# A nanobody against a gammaproteobacterial thioesterase

Target thioesterase: MEGLGFHRMVGTDPSGRAVVEYRVADHHCHAVAQGGYVTAWIDSAMARAVGAATNGEFGANTLEIKVSFYRPAMRGQLVTAEGWLDKLGRQIAFAEGELRDESGTVIAKGSSTIKLGKFARPESG

Starting nanobody: DVQLVESGGGLVQPGGSLRLSCAASGRTIRLYTVGWFRQAPGKEREFVVAIYRYGDTNDAVSLEGRFTISRDNAKNTVYLQINSLRPEDTAVYYCASGLLRRNGDIPKASDFHYWGQGTLVTVSS

Predicted starting complex, target first:
Amino acid sequence: MEGLGFHRMVGTDPSGRAVVEYRVADHHCHAVAQGGYVTAWIDSAMARAVGAATNGEFGANTLEIKVSFYRPAMRGQLVTAEGWLDKLGRQIAFAEGELRDESGTVIAKGSSTIKLGKFARPESG
Amino acid sequence: DVQLVESGGGLVQPGGSLRLSCAASGRTIRLYTVGWFRQAPGKEREFVVAIYRYGDTNDAVSLEGRFTISRDNAKNTVYLQINSLRPEDTAVYYCASGLLRRNGDIPKASDFHYWGQGTLVTVSS
Repeated sequence: MEGLGFHRMVGTDPSGRAVVEYRVADHHCHAVAQGGYVTAWIDSAMARAVGAATNGEFGANTLEIKVSFYRPAMRGQLVTAEGWLDKLGRQIAFAEGELRDESGTVIAKGSSTIKLGKFARPESG
Repeated sequence: DVQLVESGGGLVQPGGSLRLSCAASGRTIRLYTVGWFRQAPGKEREFVVAIYRYGDTNDAVSLEGRFTISRDNAKNTVYLQINSLRPEDTAVYYCASGLLRRNGDIPKASDFHYWGQGTLVTVSS
């Protein structure tokens, strides 16, 4: 996740909600933040919502993600990604997410289908 | 962890006014929804008012606009202004915070994950 411009973990709650702040940096941008970074910010929040709802027992493997872009995210902005679960099944979660600027204006909205995975410890560095 | 400390309760006469404070420590409350609940003797805890991350508010209609919430991000503090106090406003007032979004419904106590100890407001008859 290096290079995403992580600024702050705002918080999580056990109902399956996560809120994360990112700083929009030069390397995220052409004129404005590229859609791939906007997507990554929203995806991260939705994945963190799975961890929150499962008390850290399960990780998130995104199967599908759709993002609609409403407004540009601009260099230097502090943006807030929020993810939450619409449904948490035994193996599959359905999540939604949003990216907003400091005034609360929607930059993008997304949804995803997530496969729940148990944590495995990677043995590599 | 987040700690919330209410203050400003006391004995007041009917028709008077009172301002309660909710000071947060450990984390900034700018990025949380903060609400006030109250519990009168022998009654269930009930929602009073909330302020969401982006400044909009939601208040219980039965309180007729007598309760106003505000936030001072520099002091990491939320305030509850209570006007035209009535004997039925006698209760312990609790400050609470969570990551809930405004969704048109009255916030429930279960939507809030951090709570203060409460401050007693007594309105003399």

The site was a face of β-strands, including target Val10, Gly11, Thr12 and Val19, bordered by charged side chains and a loop at Asp101 to Gly104. Numbering runs sequentially along each chain, without an antibody scheme. All structures and effects described here came from computational prediction of the interface, and none was measured.

## CDR3 and CDR1 against the strands

The first variant, p.Leu99Phe, replaced a CDR3 leucine that lay against target Gly11, Thr12 and Val19. Applied to this binder, the change was predicted to be detrimental to binding. No reliable pose emerged. Glycine leaves the strand backbone exposed, and a rigid ring may have fitted that surface less well than a branched leucine.

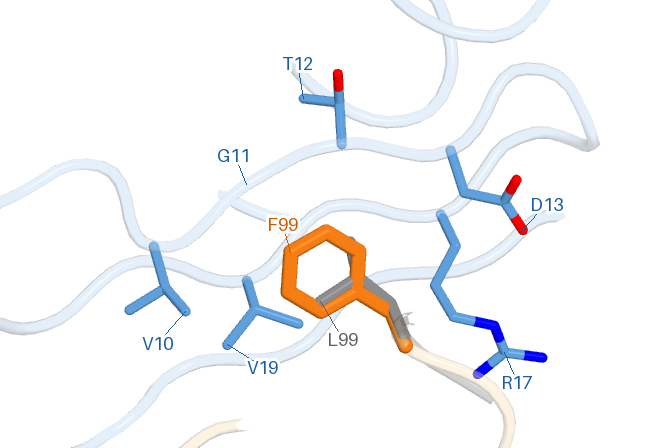
p.Leu99Phe near target Gly11, Thr12 and Val19, with the old side chain gray, the new one orange and target residues blue. Dashes in these pictures mark polar contacts in a single prediction; the text counts only contacts that most of the models share.

In CDR1, p.Leu31Lys altered a residue touching target Val10 and Glu21. In predicted binding, it left the binder on par with the running best, still the starting design. Lysine formed a salt bridge with Glu21 and touched Val10 and Arg8, though the latter shared its charge. Binder Arg30 lost its own bridge to Glu21, and Leu99 lost contact with target Val19, so gains and losses probably cancelled.

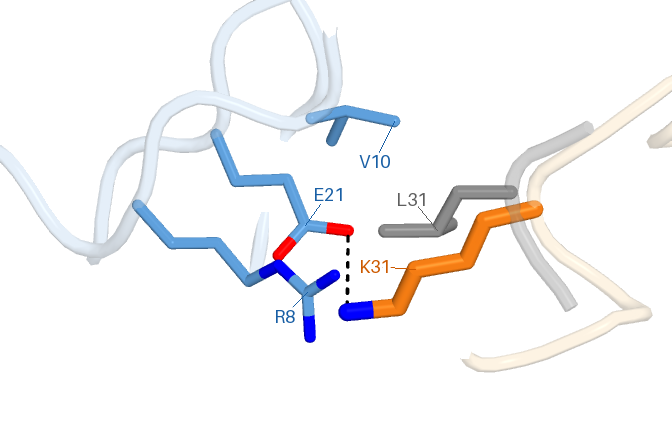
p.Leu31Lys beside target Arg8, Val10 and Glu21.

Binder Asp105, in CDR3, had no consistent contact with the target. When p.Asp105Lys was introduced, predicted binding held steady. Lysine found no partner either, which likely explained why reversing the charge mattered so little.

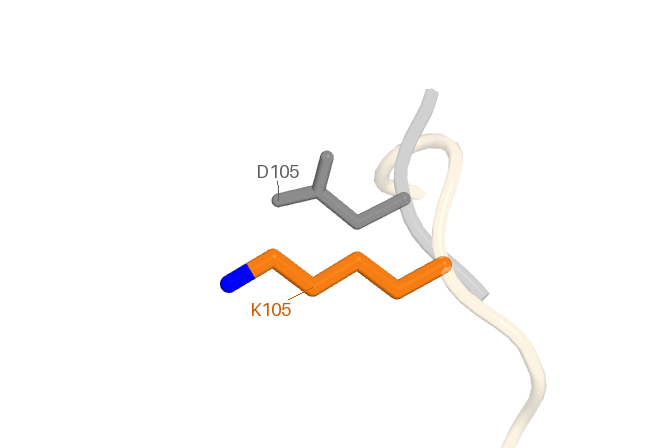
p.Asp105Lys, with no target residue close enough to draw.

The change p.Leu99Lys returned to the leucine over target Gly11, Thr12 and Val19. It was predicted to harm binding, and the complex could not be modelled with confidence. Burying a charge on this largely nonpolar patch, near target Arg17, would plausibly be costly.

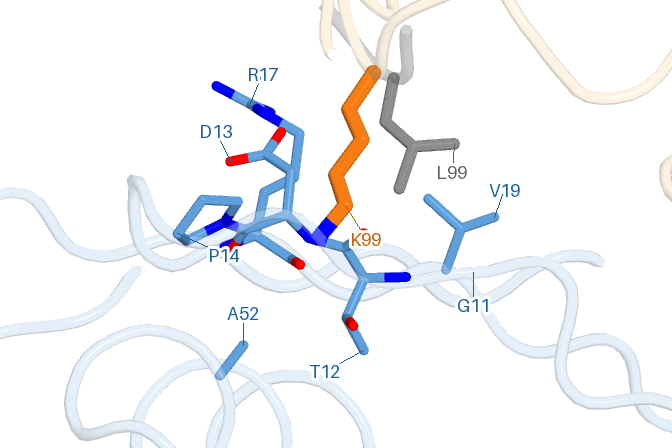
p.Leu99Lys laid onto the earlier design's pose, near target Gly11, Thr12, Arg17 and Val19.

Next, p.Arg101Tyr replaced a CDR3 arginine that bridged to target Glu98 and rested against Arg17, Glu82 and Trp84, with the positive charges of Arg17 and Arg100 close by. This presumably made the binder inferior to the running best. Its placement was uncertain, but tyrosine cannot form a salt bridge, and that loss may have outweighed any relief from repulsion.

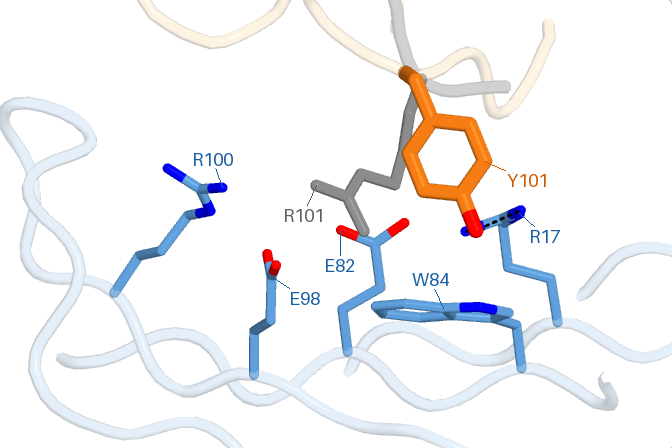
p.Arg101Tyr among target Arg17, Glu82, Trp84, Glu98 and Arg100.

Binder Ser110, also in CDR3, made no lasting target contact. With p.Ser110Glu in place, modelled binding stayed about the same. The glutamate also remained clear of the target, apparently too distant for its charge to count.

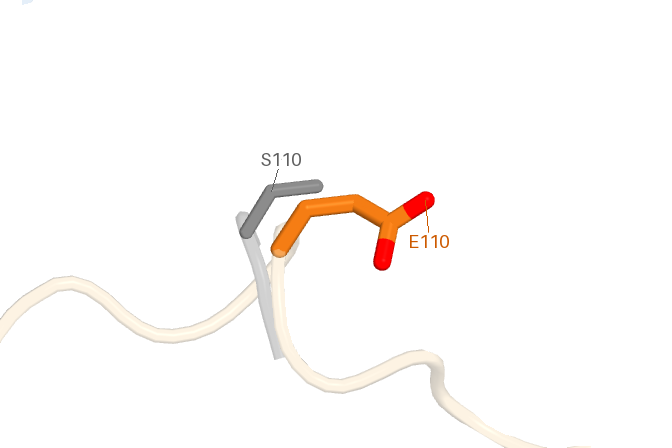
p.Ser110Glu, with no target residue within drawing range.

The change p.Arg30Trp replaced the CDR1 arginine paired with target Glu21. It was predicted to be detrimental to binding and gave no dependable pose. A bulky, neutral indole was probably a poor substitute for a charged partner to the glutamate.

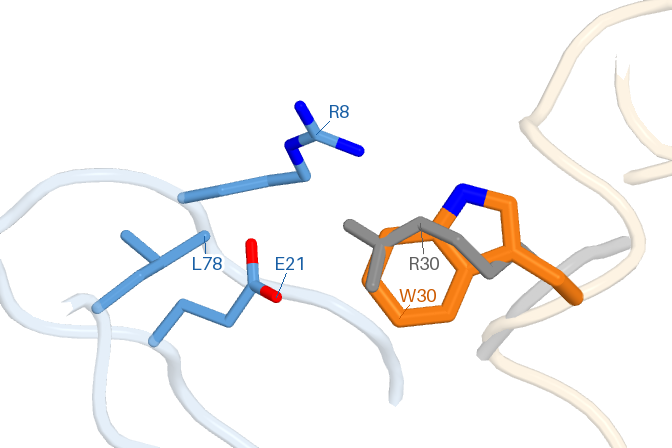
p.Arg30Trp laid onto the earlier design's pose, near target Arg8, Glu21 and Leu78.

## CDR1 around target Val10

Binder Tyr32 hydrogen-bonded to the backbone of target Val10. In predicted binding, p.Tyr32Trp made the binder superior to the starting design, and this variant became the running best. Tryptophan lay against Val10, although the hydrogen bond was no longer seen. Its broader ring may have covered the valine better.

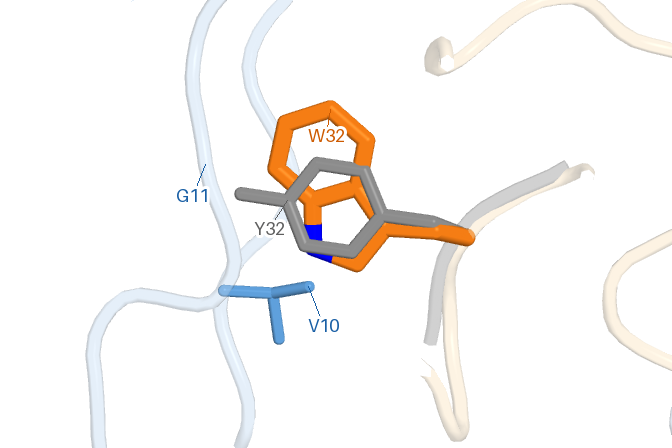
p.Tyr32Trp beside target Val10 and Gly11.

Next door, p.Leu31Gly removed the side chain touching target Val10 and Glu21. When it was introduced, predicted binding improved, and it was carried forward alongside Trp32. Glycine only grazed Val10, but other binder residues gained: Arg30 made a backbone hydrogen bond to target Arg8, Trp32 bonded to the Val10 backbone, and Arg53 reached target Val19. Losing bulk, or gaining flexibility, probably let the loop settle closer than leucine or lysine had allowed.

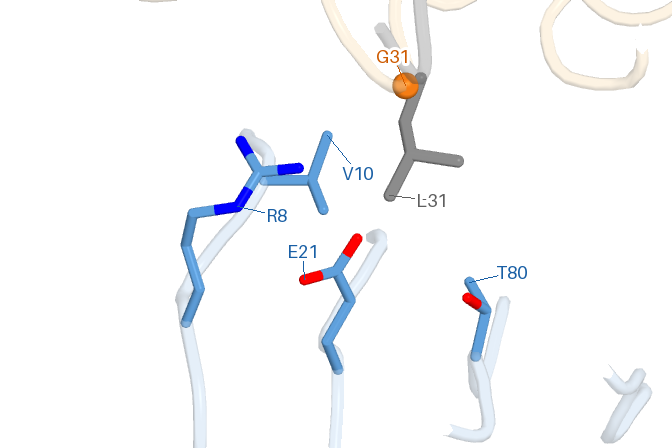
p.Leu31Gly near target Arg8, Val10, Glu21 and Thr80.

## The CDR2 edge and the CDR3 center

In CDR2, p.Tyr54His changed a ring lying along target Arg100, Glu102, Ser103 and Gly104. The change was predicted to weaken binding. Histidine hydrogen-bonded to the Glu102 backbone and still touched Gly104, but lost Arg100 and Ser103. The smaller ring apparently gave up more surface than the new bond repaid.

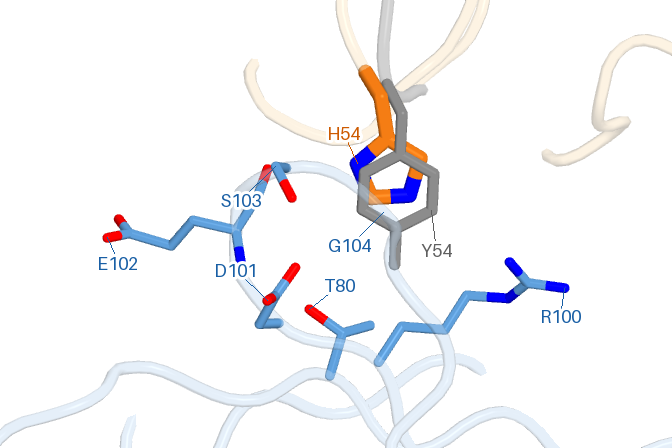
p.Tyr54His beside target Arg100 through Gly104.

The change p.Leu99Phe was then tried with Gly31 and Trp32 present, where the leucine touched target Gly11, Thr12, Arg17 and Val19. In predicted binding, it left the binder far inferior to the running best. Phenylalanine lay on Val10, Gly11 and Thr12, away from Arg17 and Val19. Binder Trp32 lost its packing against target Val10, and binder Arg53 its salt bridge to target Glu82, suggesting that the ring disturbed the fit of both other loops.

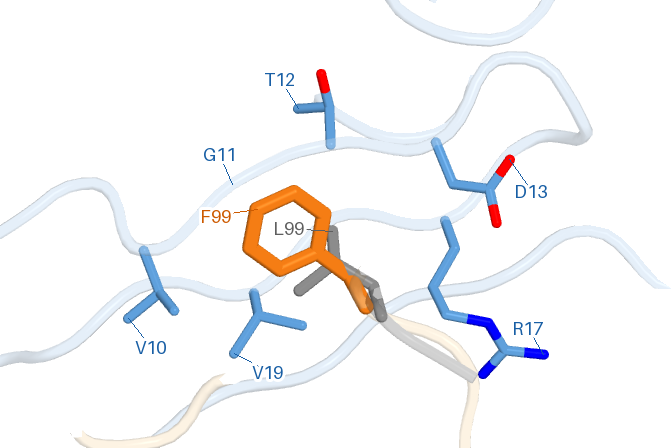
p.Leu99Phe among target Val10, Gly11, Thr12, Arg17 and Val19.

Another variant, p.Leu99Tyr, replaced the same leucine over target Gly11, Thr12, Arg17 and Val19. Predicted binding declined sharply, and no trustworthy pose was found. Tyrosine likely shared phenylalanine's problem of shape, with a hydroxyl to accommodate as well.

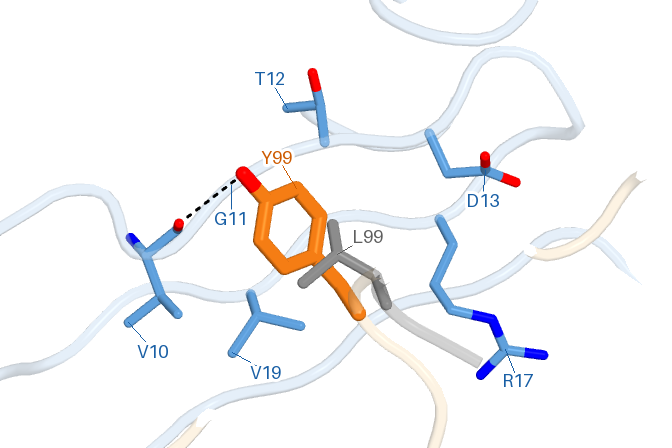
p.Leu99Tyr near target Gly11, Thr12, Arg17 and Val19.

## Across the three binding loops

The reversion p.Trp32Tyr replaced a binder tryptophan that now touched target Val10 and Gly11 and bonded to the Val10 backbone. It was predicted to be neutral for binding, so Trp32 stayed. Tyrosine kept both the bond and the packing at Val10. With Gly31 present, either ring seemed adequate, so tryptophan's earlier advantage may have depended on its neighbor.

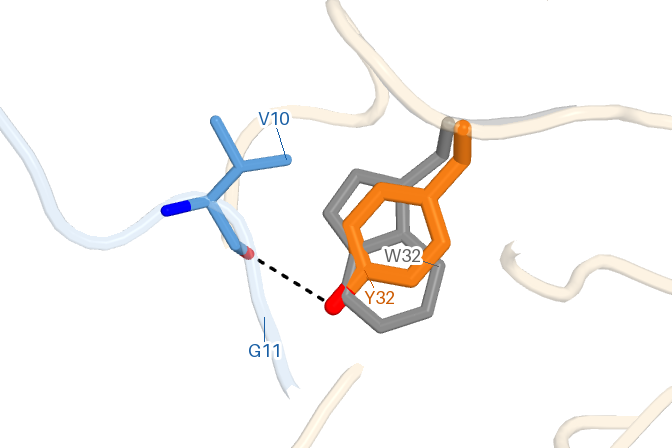
p.Trp32Tyr beside target Val10 and Gly11.

In CDR1, p.Thr28Val changed a residue that only brushed target Arg8. This presumably left the binder on par with the running best. The similarly shaped valine made equally faint contact, suggesting that the threonine hydroxyl contributed little.

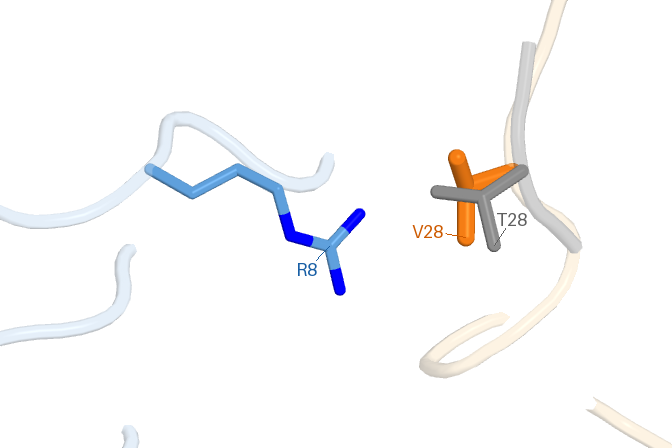
p.Thr28Val near target Arg8.

Binder Arg101 at this stage touched target Trp84 and bridged to Glu98, still near Arg17 and Arg100. When p.Arg101Thr was introduced, predicted binding declined. Threonine scarcely reached target Glu82, and binder Tyr54 lost contact with target Glu102. Together with the tyrosine variant, this suggested that the position needed both reach and positive charge.

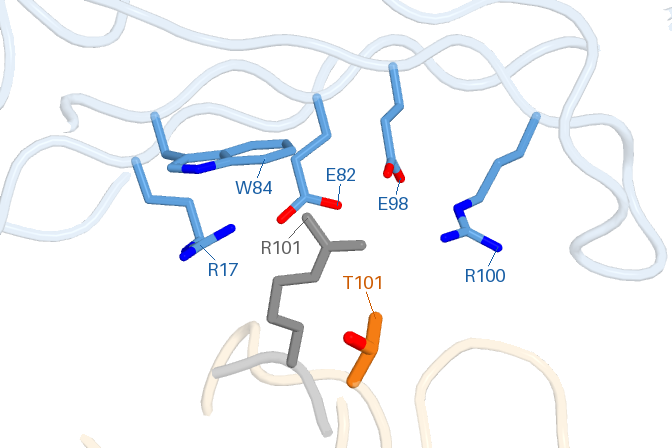
p.Arg101Thr among target Arg17, Glu82, Trp84, Glu98 and Arg100.

The change p.Tyr54Trp enlarged the binder ring lying along target Arg100, Glu102, Ser103 and Gly104. It was predicted to be neutral for binding. Tryptophan traded Ser103 for target Thr80 and kept the rest. Unlike histidine, it was apparently large enough to preserve the coverage.

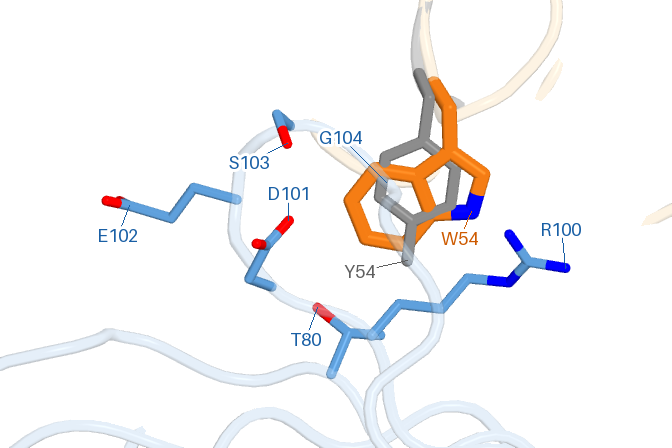
p.Tyr54Trp beside target Thr80 and Arg100 through Gly104.

Near the end of CDR3, p.His113Gln replaced a histidine resting on target Asp13 and Pro14. In predicted binding, it made the binder superior to the running best, and it was kept. Glutamine left Pro14, still touched Asp13 and hydrogen-bonded to the backbone of target Thr12. Its flexible amide probably reached a backbone group that the ring could not.

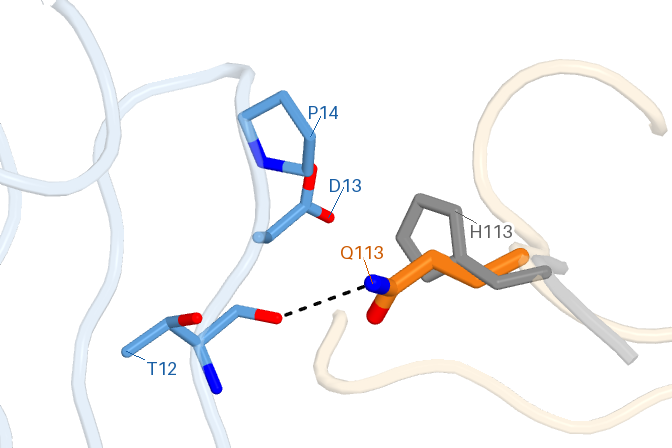
p.His113Gln beside target Thr12, Asp13 and Pro14.

Binder Ile29, in CDR1, had no persistent target contact. When p.Ile29Leu was introduced, predicted binding held steady, and the running best was unchanged. Leucine also stayed off the target, and the conservative swap probably preserved the loop's shape.

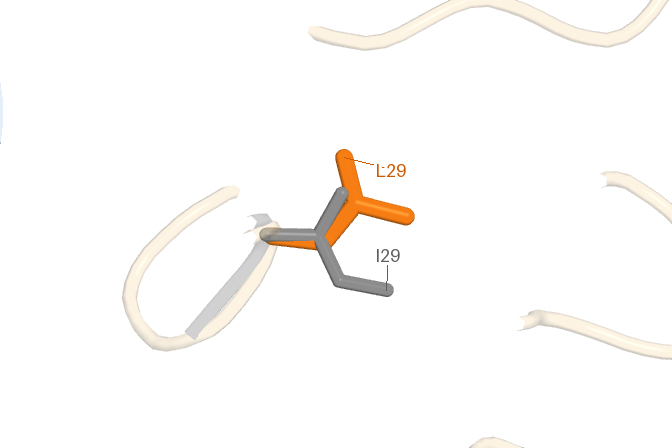
p.Ile29Leu, with no target residue near enough to show.

## The whole interface

The best design overall combined p.Leu31Gly, p.Tyr32Trp and p.His113Gln. It was predicted to bind far better than the starting nanobody, with a confidently modelled interface.

Final nanobody: DVQLVESGGGLVQPGGSLRLSCAASGRTIRGWTVGWFRQAPGKEREFVVAIYRYGDTNDAVSLEGRFTISRDNAKNTVYLQINSLRPEDTAVYYCASGLLRRNGDIPKASDFQYWGQGTLVTVSS

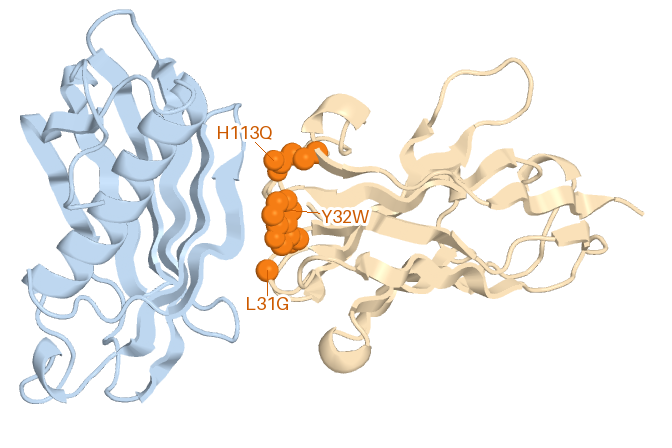
The final complex, with the target pale blue, the binder pale orange and side chains differing from the start as orange spheres.

The predictions favored a close fit against the target's strands. Leucine at binder position 99 suited target Gly11, Thr12 and Val19, while glycine at binder position 31 appeared to let tryptophan or tyrosine at 32 engage target Val10. Glutamine at binder position 113 added a hydrogen bond to the target's Thr12 backbone, and a large aromatic at 54 covered the target's Arg100 to Gly104 stretch.

Around this center, the models favored arginines facing the target's glutamates: binder Arg30 with Glu21, and Arg101 with Glu82 and Glu98. Binder Arg53 also paired with Glu82, though it was never varied. Binder positions 28, 29, 105 and 110 tolerated the changes tried without predicted gain. The predictions argued against aromatic rings or lysine at binder position 99, a smaller ring at 54, and uncharged replacements for Arg30 or Arg101.